Scientist: The target is dephospho-CoA kinase from Candidatus Micrarchaeota: MIVIGVAGLRAAGKSIANEVAKEFGVNSVEMRSIVVDMMKEKRIAVTNRSLREFADELRKKEGYDVVARKVIEKIKKMNEKALVVNGIRGYEELKRFREAFGDKFILIGVFAPQKMRFERVIKRNLPEDPKSWEEFVWADEKELGWGTADSFAFSDHIIVNAETKEEMREEVQKLLKKLLAKG

The starting minibinder is: MKIKLFMKNGNVKTLELEEGEAKFFLKKFAEVFKKHGDFGKPEGDLEERMKIMFPDIDDEEIEKIVKKVFK

Modelled complex:
């Protein structure tokens, strides 16, 4: 099974990878979906805040690789030839994916300039998003410290989302076509 | 500010970062290297590699940050 991991900061455009994968008949899984499923089983209301708090507590209690371990168990049962796993966040998760899939695990880092990501965040105006530049920078540094910087350091491919959405999609299409042809 | 990431296939990817973002990446990459060991290219000791990866940060500042991470 080829597993294509995707990492990136807030509003970098990671979801484009899921969209393009669908064009190739490749399913995608969000890392956070495991946390959402656990919260629903415990009948805990899912908001952006409660999801983050639950995930942080889960990682403190069961290890920083816990979400990755559970996602790996899930995707191995799916009997897929290829899969996109979106939202990988740190070294401990990367380590588990590389142990489980070896050379079949490929990490794509999705990068967009900080000011561009800030503009996207302000325009979309989600309740738990930062509302000022200072708040956005603080949140970005926190997310980098949680492990997204590790993900960029260990990426097999970097896609830069600094131009149009269509240019981004074309770059992702070329990359996925190449990666899937090897399988 | 520029950061250079060295891919396994030998390609180099350059990212444009804000100054604070670049300095934070420098600190985190040095911490990752200390914690988990060498994570690839470019070759050289940690200071040499950070200077190559972060060409727009003064060498003296890089040396200070790396030394603090190892203390």
């Amino acid at each position: 099974m080829i597993v294509i991991g995707v990492a990136g900061l807030r509003a970098a455009g990671k979801s484009i990878a899921n969209e393009v994968a669908k064009e190739f008949g490749v399913n995608s899984v969000e890392m956070r979906s495991i946390v959402v499923d656990m919260m629903k089983e415990k009948r805990i209301a899912v908001t952006n805040r409660s999801l983050r708090e639950f995930a942080d507590e889960l990682r403190k209690k069961e290890g920083y690789d816990v979400v990755a371990r559970k996602v790996i168990e899930k995707i191995k049962k799916m009997n897929e030839k290829a899969l996109v796993v979106n939202g990988i966040r740190g070294y401990e998760e990367l380590k588990r994916f590389r142990e489980a899939f070896g050379d079949k695990f490929i990490l794509i880092g999705v990068f967009a300039p900080q000011k561009m990501r800030f503009e996207r965040v302000i325009k979309r105006n989600l309740p738990e998003d930062p509302k000022s530049w200072e708040e956005f920078v603080w949140a970005d540094e926190k997310e980098l410290g949680w492990g997204t910087a590790d993900s960029f350091a260990f990426s097999d491919h970097i896609i830069v989302n600094a131009e149009t959405k269509e240019e981004m999609r074309e770059e992702v299409q070329k990359l996925l076509k190449k990666l899937l042809a090897k399988g | 500010m520029k950061i250079k990431l060295f891919m396994k296939n030998g390609n180099v990817k350059t990212l444009e970062l804000e100054e604070g973002e670049a300095k934070f990446f420098l600190k985190k990459f040095a911490e990752v290297f200390k914690k988990h060991g060498d994570f690839g290219k470019p070759e050289g000791d940690l200071e040499e590699r950070m200077k190559i990866m972060f060409p727009d940060i003064d060498d003296e500042e890089i040396e200070k940050i790396v030394k603090k991470v190892f203390k």

Every structure and effect here comes from computer modelling of the interface, not from measurement.

In the binder, Lys8 pairs with target Asp156, Phe25 touches target Leu144 and Phe152, and His36 meets target Tyr91. Are p.Lys8Arg, p.Phe25Trp and p.His36Tyr likely to hurt the interaction?

Colleague: No, they should help greatly, and this design becomes the template for further mutations. Arg8 keeps the salt bridge and adds a backbone hydrogen bond to target Ser155. Trp25 also reaches target Leu9, Phe111 and Ala149, while Tyr36 adds target Phe154. Larger rings probably cover this hydrophobic surface better, though the credit is shared.

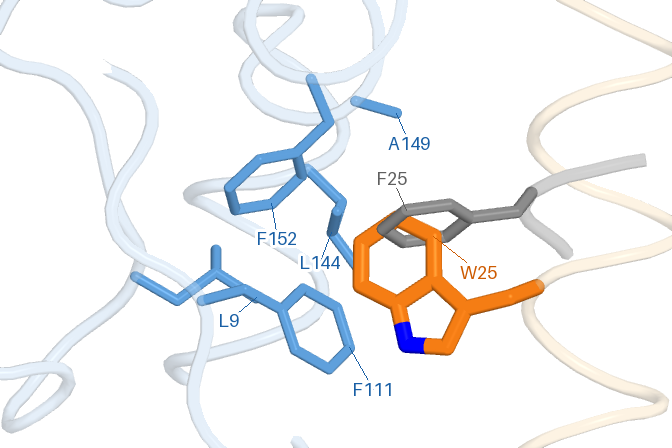
Binder p.Phe25Trp, old side chain gray and new orange, with target Leu9, Phe111, Leu144, Ala149 and Phe152 in blue. In every panel, a dashed line is a polar contact in that particular model; the discussion ignores those that don't recur across predictions.

Scientist: Binder Ile3 and Phe33 make little contact, while Lys13 pairs with target Glu171. Is the design with p.Ile3Phe, p.Lys13Glu and p.Phe33Tyr a stronger binder?

Colleague: Yes, it is predicted stronger and becomes the template. Phe3 meets target Phe111, Tyr33 has no lasting partner, and binder Lys28 pairs with target Glu141. The gains may outweigh placing Glu13 near the target's negative Glu171.

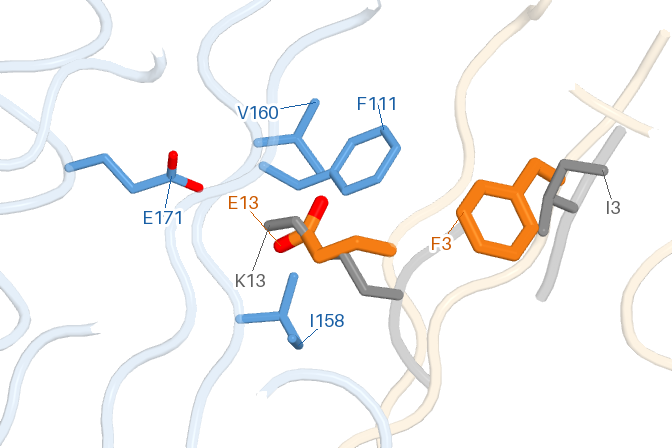
Mutations p.Lys13Glu and p.Ile3Phe with target Phe111, Ile158, Val160 and Glu171.

Scientist: Binder Glu13 touches target Ile158 and Val160, Leu17 touches target Pro113, and Glu18 pairs with target Lys115. With only p.Glu13Asp, p.Leu17Ser and p.Glu18Leu, would binding stay the same?

Colleague: No, predicted binding decreases. The binder shifts, with Asp13 against target Lys115, Leu18 against target Pro113 and Ser17 disengaged. Shorter strand side chains may anchor it less well.

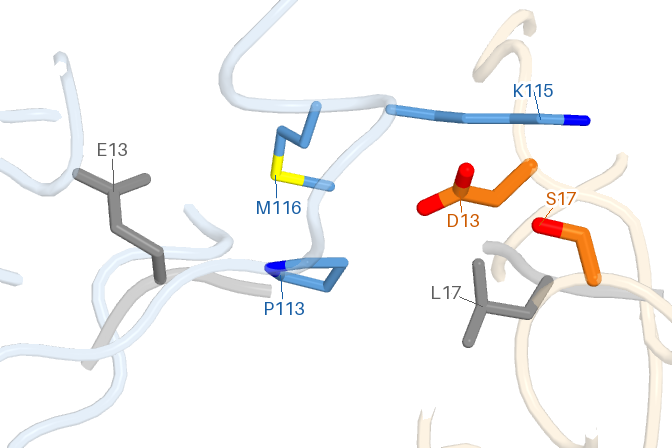
Mutations p.Glu13Asp and p.Leu17Ser, the old binder overlaid on the new pose, with target Pro113, Lys115 and Met116.

Scientist: Binder Met7 touches target His157 and Ile158, Lys28 pairs with target Glu141, and Phe29 covers target Phe152 and Ala153. Would p.Met7Leu, p.Lys28Glu and p.Phe29Lys hurt?

Colleague: Yes, predicted binding falls sharply, with no reliable placement. Glu28 may repel target Glu141, and Lys29 would bring charge onto a hydrophobic patch.

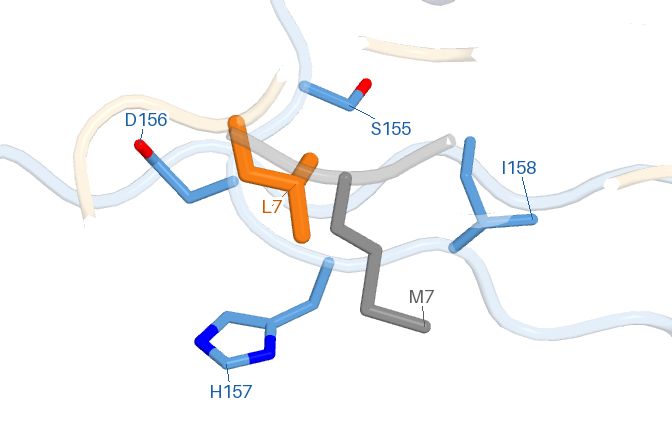
Mutation p.Met7Leu with target Ser155, Asp156, His157 and Ile158.

Scientist: Binder Glu21 hydrogen-bonds to the backbone of target Gln114, and Trp25 lies among target Phe111, Leu144 and Phe152. Do p.Glu21Ile and p.Trp25Leu make a stronger binder?

Colleague: No, it is predicted far weaker, and its position is uncertain. Isoleucine's side chain cannot hydrogen-bond, and leucine probably underfills the tryptophan's space.

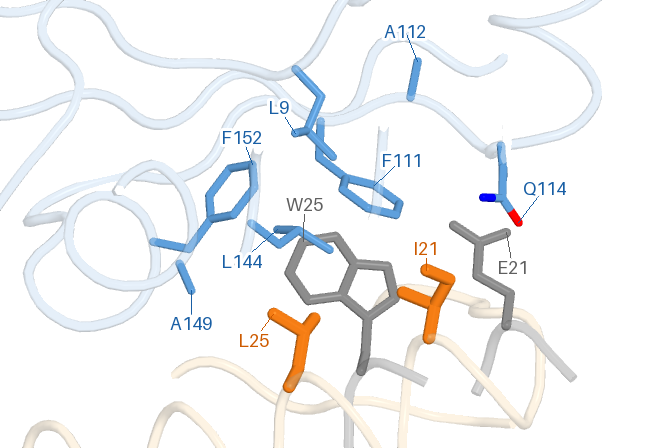
Mutations p.Trp25Leu and p.Glu21Ile with target Phe111, Gln114, Leu144 and Phe152.

Scientist: Binder Glu18 pairs with target Lys115, while Trp25 and Phe29 share target Phe152. Would p.Glu18Phe, p.Trp25Glu and p.Phe29Pro leave binding unchanged?

Colleague: No, modelled binding drops steeply, without a trustworthy arrangement. Burying glutamate is probably costly, and proline may disrupt the binder's first helix.

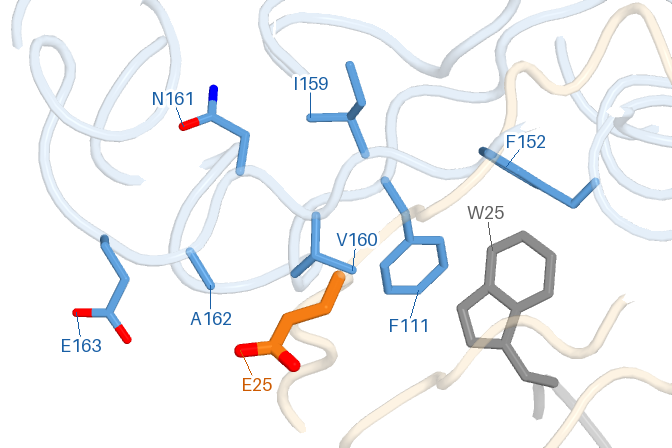
Mutation p.Trp25Glu, overlaid on the earlier pose, with target Phe111, Phe152 and Val160.

Scientist: Binder Arg8 pairs with target Asp156, Leu15 touches target Phe111, Pro113 and Val160, and Val32 meets target Ala149 and Phe154. Are p.Arg8Tyr, p.Leu15Phe and p.Val32Tyr likely to hurt?

Colleague: Yes, a large loss is predicted, and the contacts are unresolved. Tyrosine cannot form the salt bridge, and rings at binder positions 15 and 32 may crowd the interface.

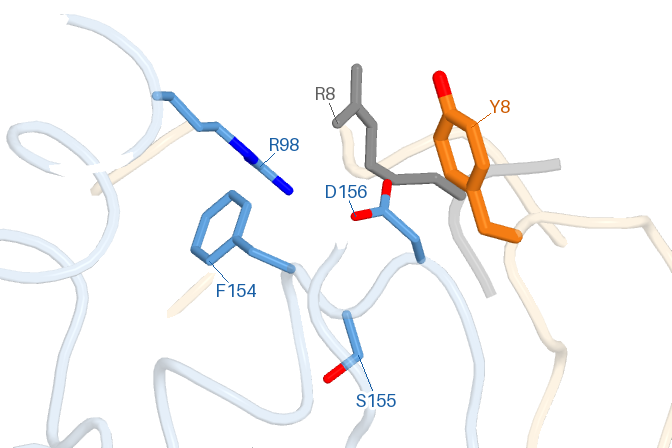
Mutation p.Arg8Tyr with target Arg98, Phe154, Ser155 and Asp156.

Scientist: Binder Leu15 and Leu17 share target Pro113, and Phe29 covers target Phe152 and Ala153. Is the design with p.Leu15Ile, p.Leu17Ile and p.Phe29Leu stronger?

Colleague: No, it is predicted much weaker. Both isoleucines touch target Phe111 but miss Pro113, and Leu29 loses target Phe152. All remain hydrophobic, so shape apparently matters too.

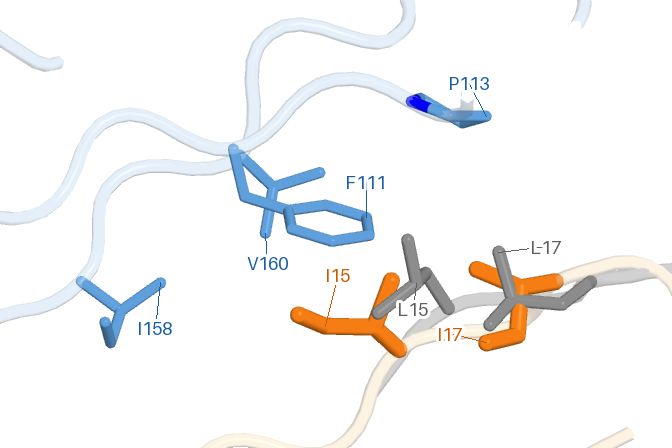
Mutations p.Leu15Ile and p.Leu17Ile with target Phe111, Pro113, Ile158 and Val160.

Scientist: Binder Phe24 touches target Glu141 and Leu144, Val32 meets target Phe154, and Tyr36 hydrogen-bonds to target Asp150. Would binding be the same with p.Phe24Arg, p.Val32Pro and p.Tyr36Leu?

Colleague: No, it is expected to fall greatly, and no dependable complex emerges. Proline may distort the helix, while Leu36 lacks both ring and hydroxyl.

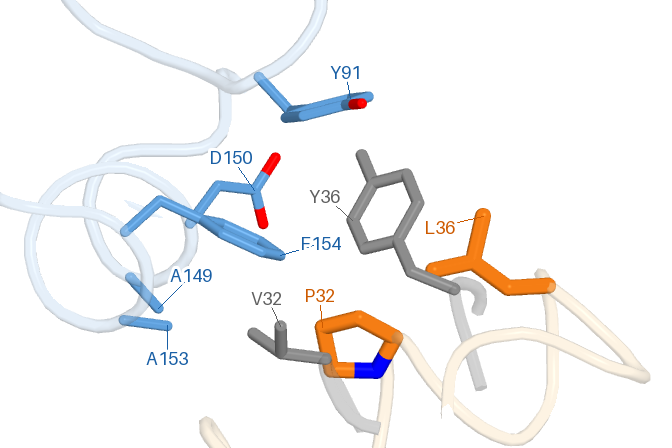
Mutations p.Tyr36Leu and p.Val32Pro, overlaid on the earlier pose, with target Tyr91, Asp150 and Phe154.

Scientist: Binder Glu18, in a loop, pairs with target Lys115, and helical Phe24 touches target Glu141 and Leu144. Could you tell me whether p.Glu18Leu and p.Phe24Val hurt?

Colleague: They are predicted to help, giving a new template. Leu18 lies against target Lys115 and Trp133, while Val24 keeps only target Glu141. The added hydrophobic contact may outweigh losing the salt bridge and binder Phe3's contact with target Phe111.

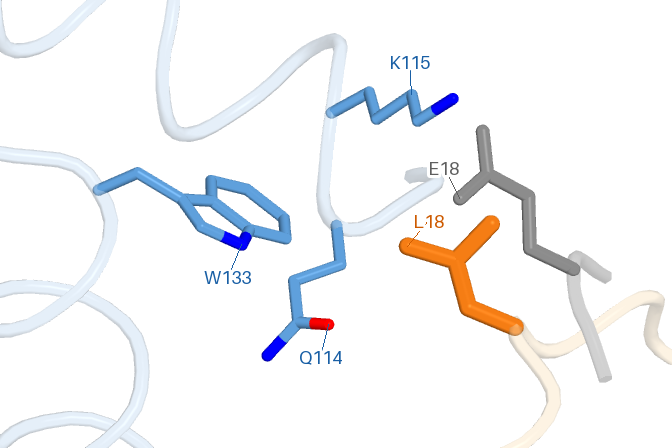
Mutation p.Glu18Leu with target Gln114, Lys115 and Trp133.

Scientist: Binder Leu15 touches target Phe111, Tyr36 meets target Tyr91 and Phe154, and Asp38 has no regular partner. Do p.Leu15Ser, p.Tyr36Phe and p.Asp38Tyr strengthen binding?

Colleague: No, it is predicted far weaker, with no clear placement. Serine probably leaves target Phe111 less covered, and losing Tyr36's hydroxyl may contribute.

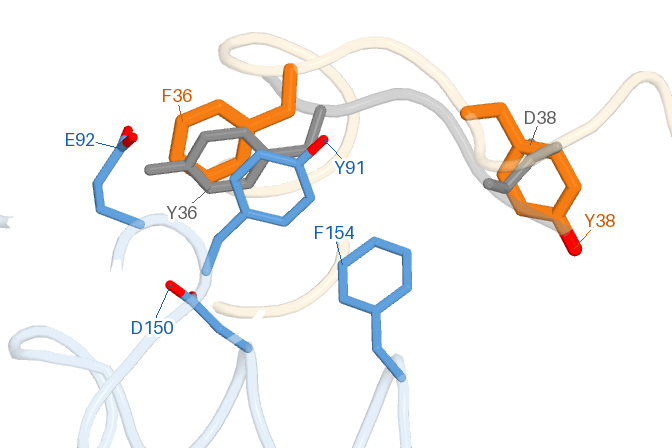
Mutations p.Tyr36Phe and p.Asp38Tyr, overlaid on the earlier pose, with target Tyr91, Glu92, Asp150 and Phe154.

Scientist: Binder Met7 lies along target Asp156 to Ile158, Asn11 has no stable contact, and Lys28 now touches target Leu144 and Gly145. With p.Met7Leu, p.Asn11Asp and p.Lys28Phe, would binding stay level?

Colleague: No, predicted binding increases, and this becomes the template. Leu7 touches target Ser155, His157 and Ile158, Asp11 stays free, and Phe28 adds target Glu141. Binder Asn9 gains a hydrogen bond to target His157, though binder Arg8 loses its salt bridge. Both strand and helix may fit better.

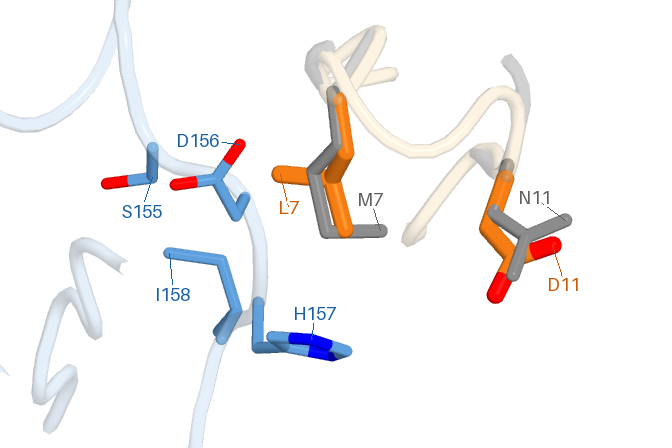
Mutations p.Met7Leu and p.Asn11Asp with target Ser155, Asp156, His157 and Ile158.

Scientist: Ile65 and Lys68, in the binder's third helix, make no lasting target contact. Are p.Ile65Val and p.Lys68Glu likely to hurt?

Colleague: No, predicted binding is about the same, so the template stays. Neither new residue engages the target, which probably explains it.

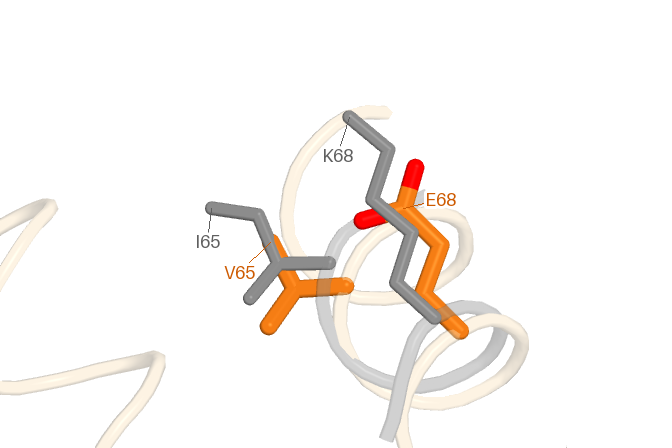
Mutations p.Ile65Val and p.Lys68Glu, with no target residue near enough to draw.

Scientist: Binder Glu13 touches target Ile158, Trp25 meets target Phe111, Leu144 and Phe152, and Phe28 covers target Glu141, Leu144 and Gly145. Is the design with p.Glu13Val, p.Trp25Leu and p.Phe28Ser stronger?

Colleague: No, it is modelled as far weaker. Val13 keeps its contact, but Leu25 retains only target Leu144, and Ser28 merely grazes the surface. Removing both rings probably hollows out the interface.

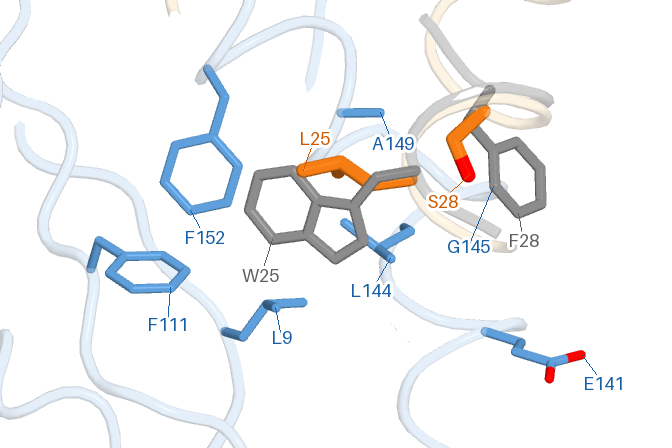
Mutations p.Phe28Ser and p.Trp25Leu with target Phe111, Glu141, Leu144 and Phe152.

Scientist: Binder Leu5 touches target Phe152 and Ile158, Phe39 covers target Ala153 and Phe154, and Lys68 is free. Would p.Leu5Val, p.Phe39Glu and p.Lys68Glu leave binding unchanged?

Colleague: No, a decrease is predicted. Val5 loses target Phe152, and Glu39 loses target Ala153. Reduced hydrophobic packing is the likely cause, since p.Lys68Glu also appears in a neutral design.

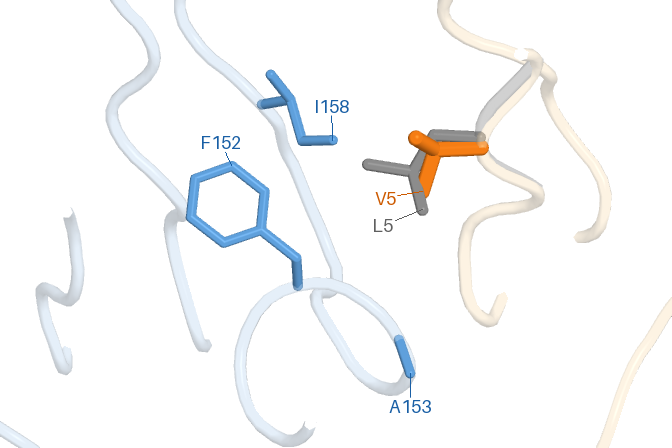
Mutation p.Leu5Val with target Phe152, Ala153 and Ile158.

Scientist: Binder Leu5 and Trp25 share target Phe152, while Asn9 hydrogen-bonds to target Asp156 and His157. Would p.Leu5Trp, p.Asn9Gln and p.Trp25Phe hurt?

Colleague: Yes, the predicted loss is large. Trp5 and Phe25 keep the same partners, so contacts say little about their role. Gln9 loses both hydrogen bonds, perhaps because it is too long.

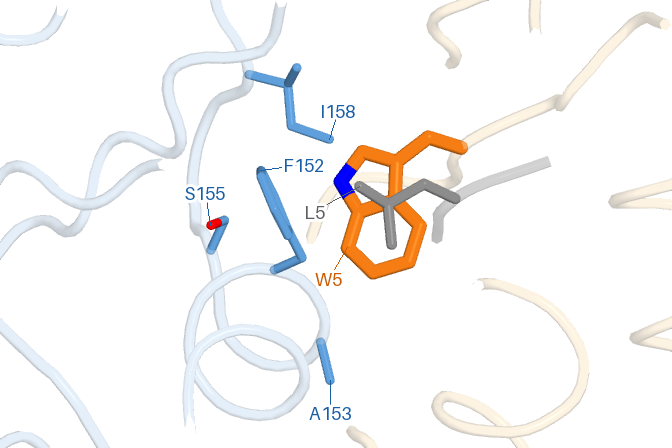
Mutation p.Leu5Trp with target Phe152, Ala153, Ser155 and Ile158.

Scientist: Binder Glu16 brushes target Phe111, Leu18 meets target Lys115 and Trp133, and Val24 touches target Glu141. Do p.Glu16Val, p.Leu18Trp and p.Val24Asn give a stronger binder?

Colleague: No, it is predicted much weaker, with no reliable contacts to explain why. Tryptophan may be too bulky there, and asparagine suits helices poorly.

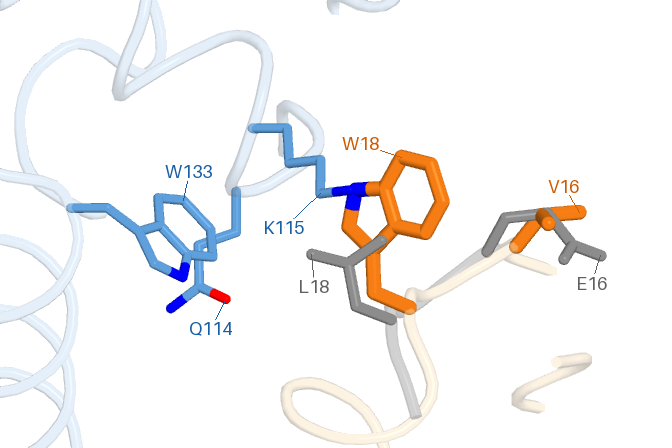
Mutations p.Leu18Trp and p.Glu16Val with target Gln114, Lys115 and Trp133.

Scientist: Which design is best overall?

Colleague: The template that adds p.Met7Leu, p.Asn11Asp and p.Lys28Phe has a confidently modelled interface and is predicted to bind far better than the start: MKFKLFLRNGDVETLELLEGEAKVWLKFFAEVYKKYGDFGKPEGDLEERMKIMFPDIDDEEIEKIVKKVFK

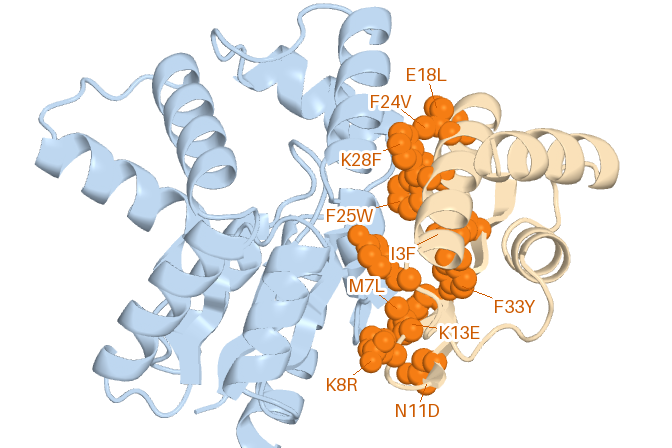
The final complex, target pale blue and binder pale orange, with side chains that differ from the start as orange spheres.

Scientist: What does this target want from a binder?

Colleague: The predictions favor an aromatic helix face, with binder Trp25, Phe28 and Phe29 covering target Phe111, Leu144, Ala149 and Phe152. Binder Val32, Tyr36 and Phe39 extend that cover toward target Tyr91 and Phe154. Leucines suit binder positions 5 and 7 by target Ile158, 15 and 17 by target Phe111, and 18 by target Trp133. Binder Arg8 and Asn9 supply hydrogen bonds along target Ser155 to His157.

Because the mutations come in groups, individual roles remain inferences. Still, the predictions argue against shrinking or charging those aromatic positions, reshaping the leucines, or putting proline in the contacting helix.